The binder covered a mostly helical surface of a KTSC domain-containing protein from unclassified Candidatus Hydrogenedentes, where leucine, valine and isoleucine side chains lay among polar residues and adjoining loops. It was a 76-residue minibinder that met this surface with two helices.

Target sequence: MKTTAMASLKRITSAQMEAEHQALLRAFVYDAEGNTLTLHIRYPYEVDLDTIQTPSDLLGQVHHLSMKAWMTNVHLHFFIQRVCEIKEWNIYR

Starting binder sequence: SNEQEALKKALDKLAKAIDFVNEIKEGLQKEMEENPDLSEEDKAEMIEAFEEFKEYIMDFAYKKAEEILEEAAKQQ

A model of the two together, with the target as the first chain:
């Protein structure tokens, strides 16, 4: 395989990963004024982040969301990361 | 911190259960899609059984995740 072909493949893979990340960011809309995170996966589903005060609260929300028929493992993983980021819970460096 | 490590560990338990349930769901969907011998009644029963399985697995994982947080709190 030519070096140019390998470089092109790497750029395509990186662009696809970035596009997927941007799609997740768009699907998860944070409203700082209301402190809400709205999940636009199947329909807008609003999560009031004021109800997540303790680690146990986060576990409960993850459990609850996991039961939703429209929830996917990719979106649930991103939910966890996004909530921890917003709350500055330093789990993921 | 020890609390942040416990939360990560507890969330990982839930995440792994979610991934496992999703794997089973995908296999079930493929079987229902590809097996011409399954009636609509058969498919409804399979979906109902899967939903009961999912509830059991997720409730168990949630209990285990909570136990991880409780154990960490006792050691503080």
């Amino acid at each position: 395989m030519k070096t140019t072909a390998m470089a092109s493949l790497k750029r395509i893979t990186s662009a696809q990963m970035e596009a997927e990340h941007q799609a997740l960011l768009r699907a998860f809309v944070y409203d700082a004024e209301g402190n809400t995170l709205t999940l636009h996966i199947r329909y807008p589903y609003e999560v009031d982040l004021d109800t997540i005060q303790t680690p146990s609260d986060l576990l409960g929300q993850v459990h609850h969301l996991s039961m939703k028929a429209w929830m996917t493992n990719v979106h649930l993983h991103f939910f966890i990361q996004r909530v921890c980021e917003i709350k500055e819970w330093n789990i993921y460096r | 911190s020890n609390e942040q490590e416990a939360l990560k560990k507890a969330l990982d338990k839930l995440a792994k259960a979610i991934d496992f349930v999703n794997e089973i769901k995908e296999g079930l969907q493929k079987e229902m899609e590809e097996n011409p011998d399954l009636s609509e009644e058969d498919k409804a029963e399979m979906i109902e059984a899967f939903e009961e399985f999912k509830e059991y697995i997720m409730d168990f994982a949630y209990k285990k995740a909570e136990e991880i947080l409780e154990e960490a709190a006792k050691q503080q």

All structures and outcomes were computed rather than measured, with each shift in binding reflecting how a predictive model judged that mutant's interface. Each mutant was made from, and compared with, the best design so far, called the reference.

## Mutant 1: Ala15Leu

Ala15, on the binder's first helix, only grazed the target's His77. With leucine there, the design was about as good a predicted binder as the start, and the change was not kept. Leu15 reached target His77 and Ile80, but binder Lys8 lost touch with target Ile91, so gains and losses may have cancelled.

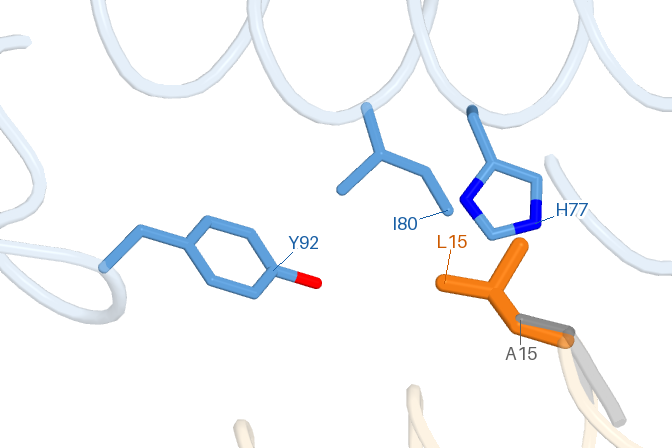
Ala15Leu beside target His77, Ile80 and Tyr92, with the old side chain in gray, the new one in orange and target residues in blue. Here and below, any dashes link polar atoms that lie close in one sampled model; the text counts only contacts that most of the models share.

## Mutant 2: Gln4Leu

Near the start of the first helix, Gln4 rested against the target's Asn90. Leucine made a better predicted binder, which became the reference. Leu4 lay against target Trp89 and Ile91, and binder Glu3 came into contact with target Pro55. A nonpolar side chain probably suited the hydrophobic residues of this loop better than an amide did.

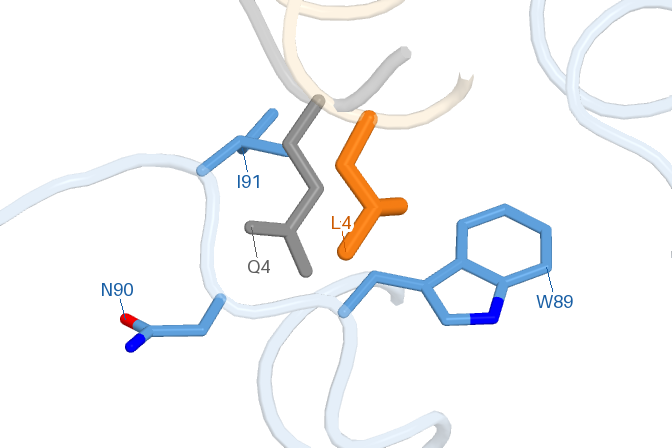
Gln4Leu with target Trp89, Asn90 and Ile91.

## Mutant 3: Tyr62Phe

This change removed the hydroxyl from Tyr62, a second-helix residue lying across target Leu59, Gly60 and His63. The mutant was a far poorer predicted binder and was dropped. Phenylalanine touched the same residues, so the contacts did not explain the loss, though a polar group on the ring may have mattered.

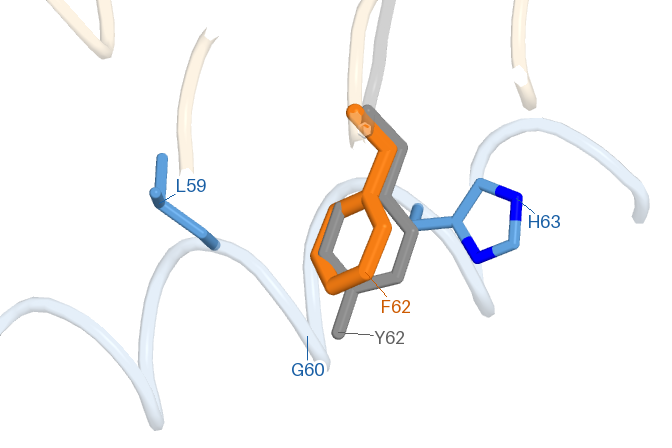
Tyr62Phe with target Leu59, Gly60 and His63.

## Mutant 4: Leu7Asp

Leu7, on the first helix, nestled among target Pro55, Trp89 and Ile91. Aspartate gave a much poorer predicted binder, and leucine stayed. The mutant could not be placed reliably on the target. Burying a charge among nonpolar groups is costly, which was the likely cause.

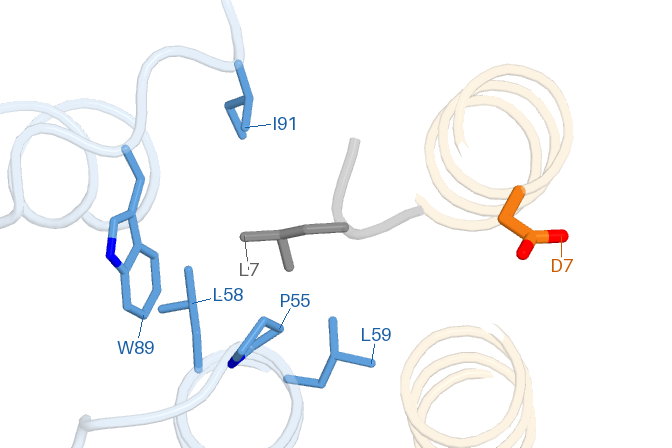
Leu7Asp laid onto the earlier design's pose, with target Pro55, Leu58, Leu59, Trp89 and Ile91.

## Mutant 5: Glu3Lys + Ala15Leu + Glu66Lys

On the first helix, Glu3 touched target Pro55 and Ala15 brushed target His77. On the second, Glu66 hydrogen-bonded to target Ser56 and leaned on Leu59. The combination was neither a better nor a poorer predicted binder, so the reference stood. Leu15 again met target His77 and Ile80, while Lys3 had no lasting contact, Lys66 lacked the Ser56 bond, and binder Asp19 lost its bond to His77. Added packing may have offset these losses.

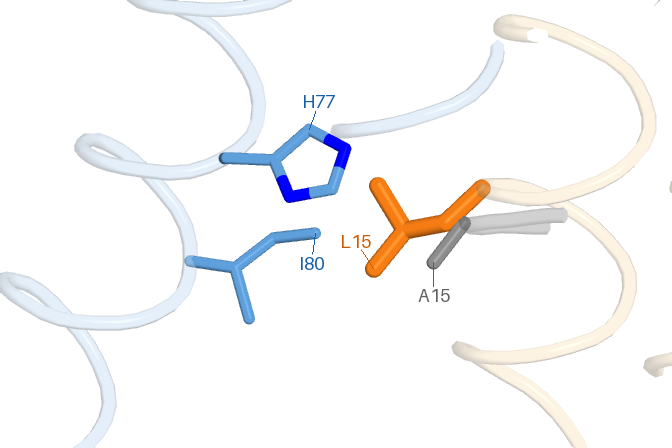
Ala15Leu with target His77 and Ile80.

## Mutant 6: Lys8Asn

Lys8, on the first helix, lay against the target's Ile91. Shortening it to asparagine produced a far poorer predicted binder, which was set aside. Asn8 still touched Ile91 and even hydrogen-bonded to its backbone, leaving no clear explanation in the contacts. Lysine's long carbon chain or its charge may have suited the site better.

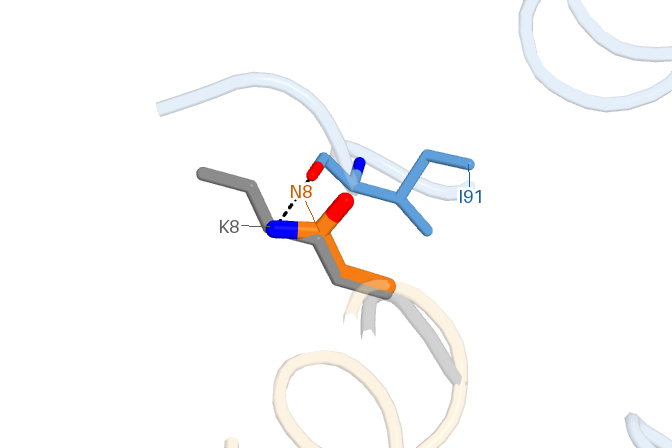
Lys8Asn with target Ile91.

## Mutant 7: Tyr62His

Histidine replaced the second-helix tyrosine that covered target Leu59, Gly60 and His63. This mutant was a better predicted binder and took over as the reference, carrying Leu4 with it. His62 no longer touched Gly60, but it stayed against Leu59 and His63 and added a hydrogen bond to the latter. Taken with the phenylalanine result, this suggested that the position favored a ring with a polar group.

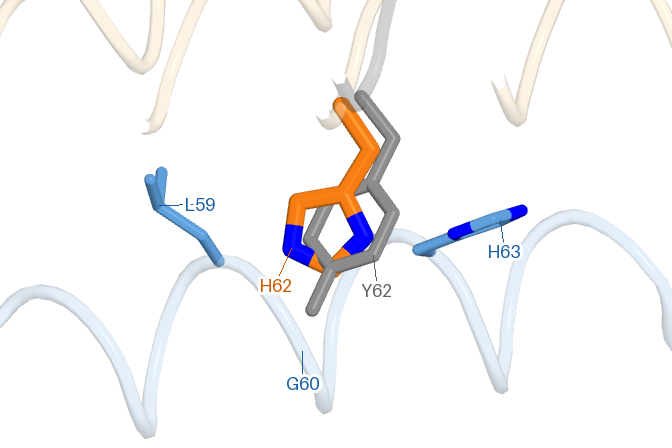
Tyr62His with target Leu59, Gly60 and His63.

## Mutant 8: Glu40Asp

Glu40, on the second helix, had no persistent contact with the target. Aspartate left predicted binding essentially unchanged and was not adopted. It also stayed clear of the target, so shortening the side chain probably mattered little to the interface.

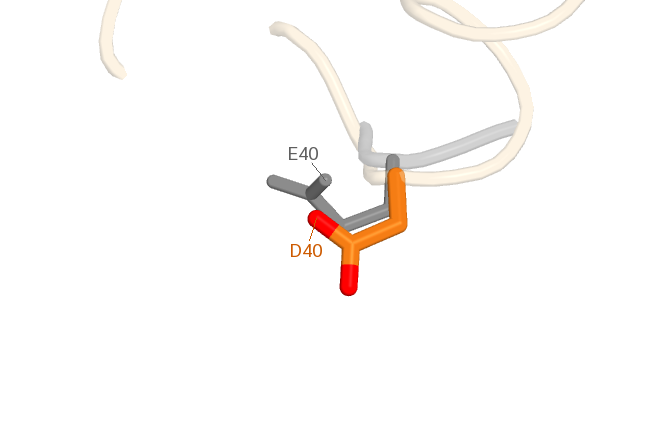
Glu40Asp, with no target residue near enough to be drawn.

## Mutant 9: Asn22Gln

Asn22, on the first helix, sat against the target's Asn73. The glutamine mutant proved a comparable predicted binder, and the reference held. Gln22 touched the same residue, so the longer amide apparently offered nothing new by itself.

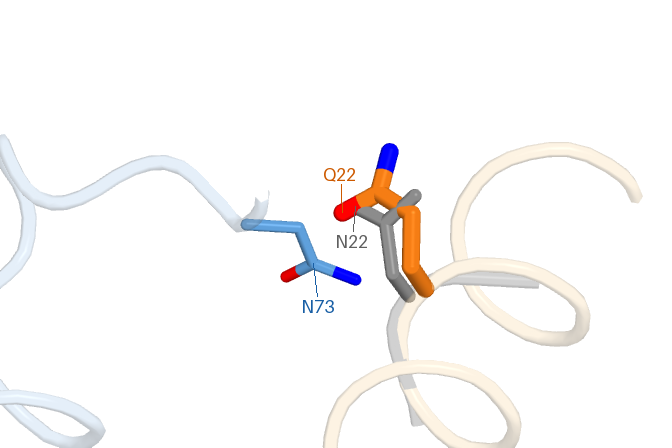
Asn22Gln with target Asn73.

## Mutant 10: Lys54Arg

From the second helix, Lys54 hydrogen-bonded to the backbone of target Ser66 and lay along target Met67. Arginine made about as good a predicted binder and was not taken up. It kept the Met67 contact without the hydrogen bond, suggesting that this bond contributed little.

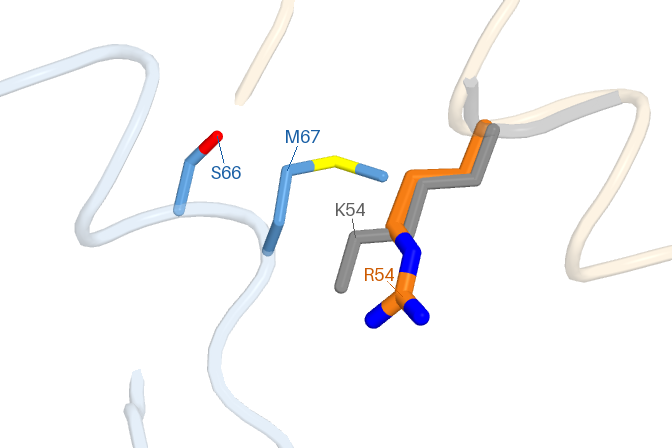
Lys54Arg with target Ser66 and Met67.

## Mutant 11: Leu7Asn + Lys54Gln + Ala65Leu

In the reference, first-helix Leu7 touched target Pro55 and Trp89. On the second helix, Lys54 engaged target Ser66 and Met67, and Ala65 met target Leu59. A far poorer predicted binder resulted, and the changes were discarded. No dependable binding arrangement emerged, and no single change could be blamed. A polar residue at position 7 was a plausible cause, given Leu7Asp, but crowding by Leu65 was also possible.

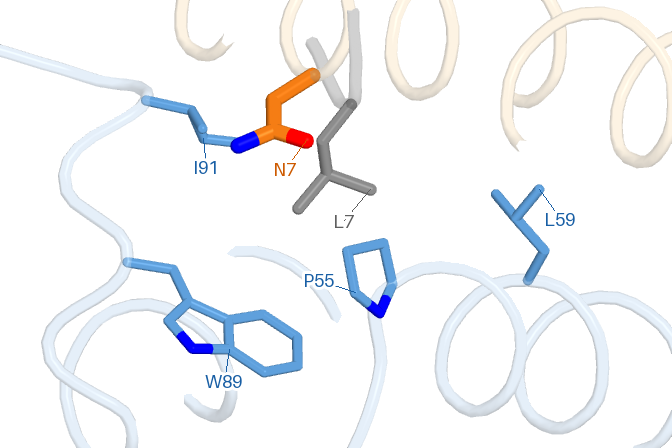
Leu7Asn laid onto the earlier design's pose, with target Pro55, Leu59, Trp89 and Ile91.

## Mutant 12: Leu11Val + Ile18Asp + Glu55Lys

Along the first helix, Leu11 fitted against target Leu58, Leu59 and Ile80, and Ile18 against target Ser66, Asn73 and Leu76. Second-helix Glu55 skimmed target Met67. Together the changes made a much poorer predicted binder, and none was kept. Its position on the target was too uncertain to read contacts from. Shrinking residue 11 and putting a charge beside target Leu76 could each have disrupted hydrophobic packing, but the effects were not separated.

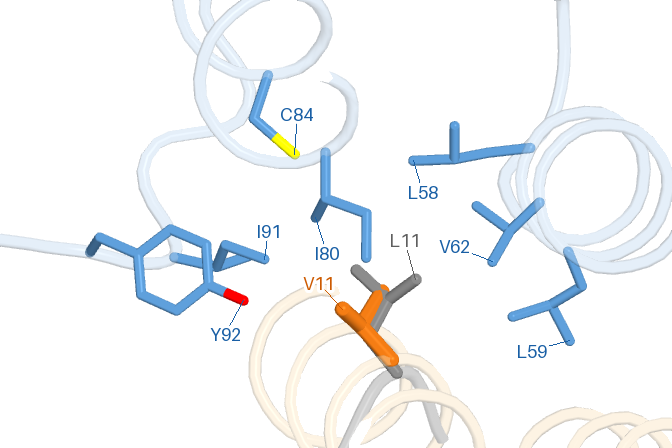
Leu11Val laid onto the earlier design's pose, with target residues including Leu58, Leu59, Val62 and Ile80.

## Mutant 13: Ala10Gly + Asn22Glu + Glu66Arg

Ala10 and Asn22, on the first helix, touched target Leu59 and Asn73 respectively. Second-helix Glu66 hydrogen-bonded to target Ser56 and also touched Leu59. The mutant was a poorer predicted binder and went no further. Gly10 and Glu22 scarcely reached their partners, Arg66 kept the Ser56 bond but left Leu59, and binder His62 lost its bond to target His63. Although binder Leu7 gained contact with target Leu58 and Leu59, the scattered losses probably outweighed that.

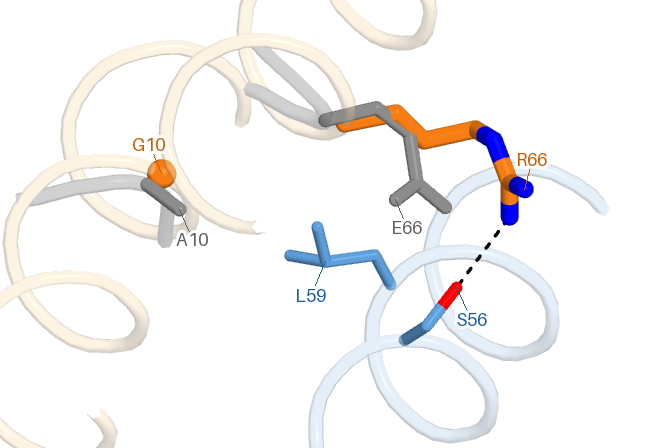
Glu66Arg and Ala10Gly with target Ser56 and Leu59.

## Mutant 14: Ile18Phe + Asn22Gln + Lys54Arg

On the first helix, Ile18 contacted target Ser66, Asn73 and Leu76, with Asn22 also against Asn73. On the second, Lys54 bonded to the backbone of target Ser66 and touched Met67. This combination was a better predicted binder, and all three changes entered the reference.

Phe18 kept isoleucine's partners and extended to the target's loop residues Met71 and Thr72. Gln22 hydrogen-bonded to the Met71 backbone, while Arg54 retained only Met67. Elsewhere, binder Lys25 bonded to the backbone of target Ala69, and binder Lys8 reached target Tyr92. Since Asn22Gln and Lys54Arg had each been neutral alone, the larger ring was the likeliest source of the gain, though it may have worked together with them.

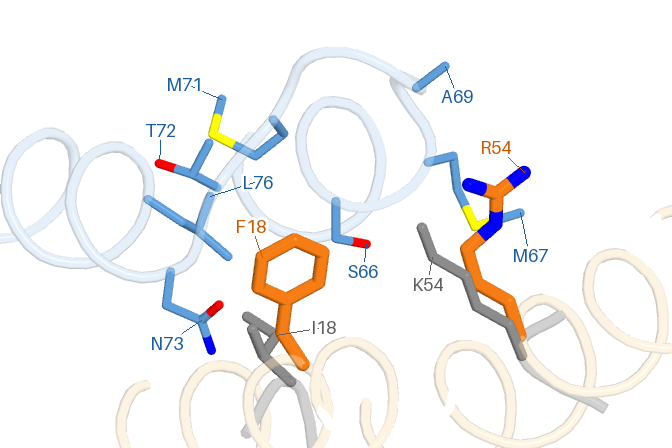
Ile18Phe and Lys54Arg with target Ser66, Met67, Ala69, Met71, Thr72, Asn73 and Leu76.

## Mutant 15: Ala15Leu

In the new reference, first-helix Ala15 rested on target His77. Leucine once more gave a similar predicted binder, so alanine remained. Leu15 touched target Leu76, His77 and Ile80, and the contacts did not explain why this wider packing brought no benefit.

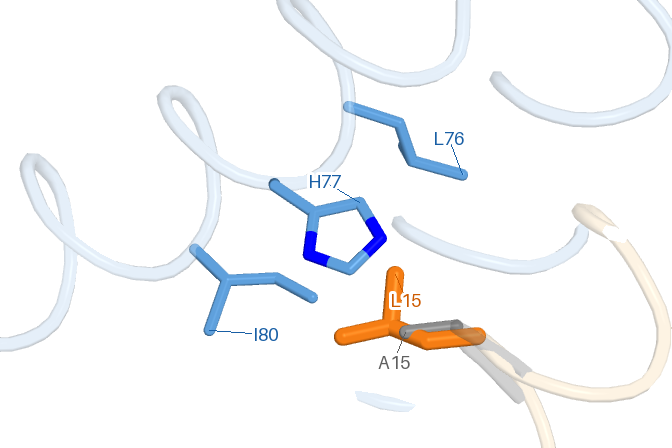
Ala15Leu with target Leu76, His77 and Ile80.

## Mutant 16: Phe18Leu

From the first helix, Phe18 spanned target Ser66, Met71, Thr72, Asn73 and Leu76. Swapping it for leucine yielded a far poorer predicted binder, and phenylalanine was retained. Leu18 packed only against Leu76, although its backbone hydrogen-bonded to Asn73. Binder Asp19 lost its bond to target His77, and binder Gln22 and Lys8 parted from target Asn73 and Tyr92 respectively. The broad ring thus seemed both to fill this site and to support contacts along the helix.

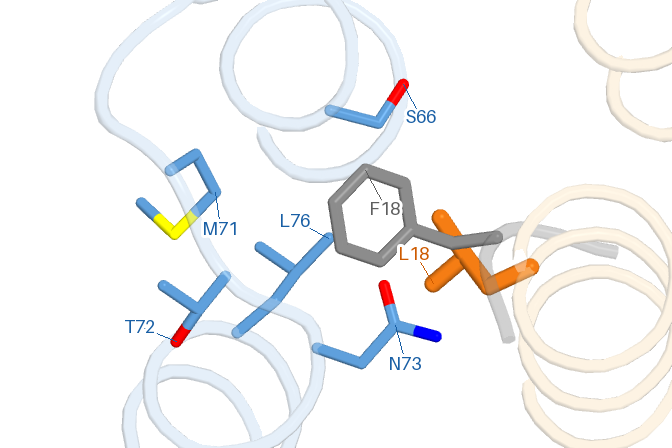
Phe18Leu with target Ser66, Met71, Thr72, Asn73 and Leu76.

## The final design

The best design was mutant 14, carrying Gln4Leu + Ile18Phe + Asn22Gln + Lys54Arg + Tyr62His. It was a far better predicted binder than the start, with a confidently modelled interface.

Final binder sequence: SNELEALKKALDKLAKAFDFVQEIKEGLQKEMEENPDLSEEDKAEMIEAFEEFREYIMDFAHKKAEEILEEAAKQQ

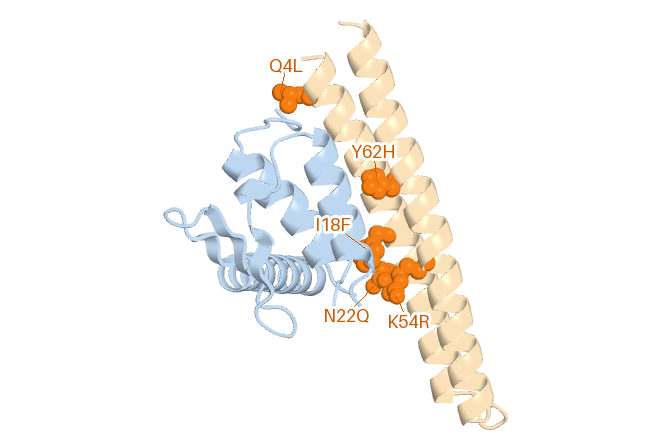
The whole final complex, with the target in pale blue, the binder in pale orange and side chains that differ from the start as orange spheres.

## What the predictions favored

The predictions favored a hydrophobic stripe along the binder's first helix. Leu4 and Leu7 covered target Trp89 and Ile91, Leu11 and Leu14 packed around target Leu59, and a large aromatic residue at position 18 reached from target Leu76 to the Met71 loop. Beside this stripe, lysine was preferred to asparagine at position 8, and binder Asp19, Gln22 and Lys25 supplied hydrogen bonds.

On the second helix, position 62 did best with a polar ring, histidine, that could bond to target His63. Binder Ala65, Glu66 and Leu69 completed the cover over target Leu59, though none was tested alone. Conservative swaps at binder positions 22, 40 and 54 made little difference by themselves, as did extra bulk at 15.

The single changes to avoid, as predicted, were aspartate at binder position 7, asparagine at 8, leucine in place of Phe18 and phenylalanine at 62. Combinations that put polar or charged side chains into the hydrophobic stripe also gave far poorer predicted binders.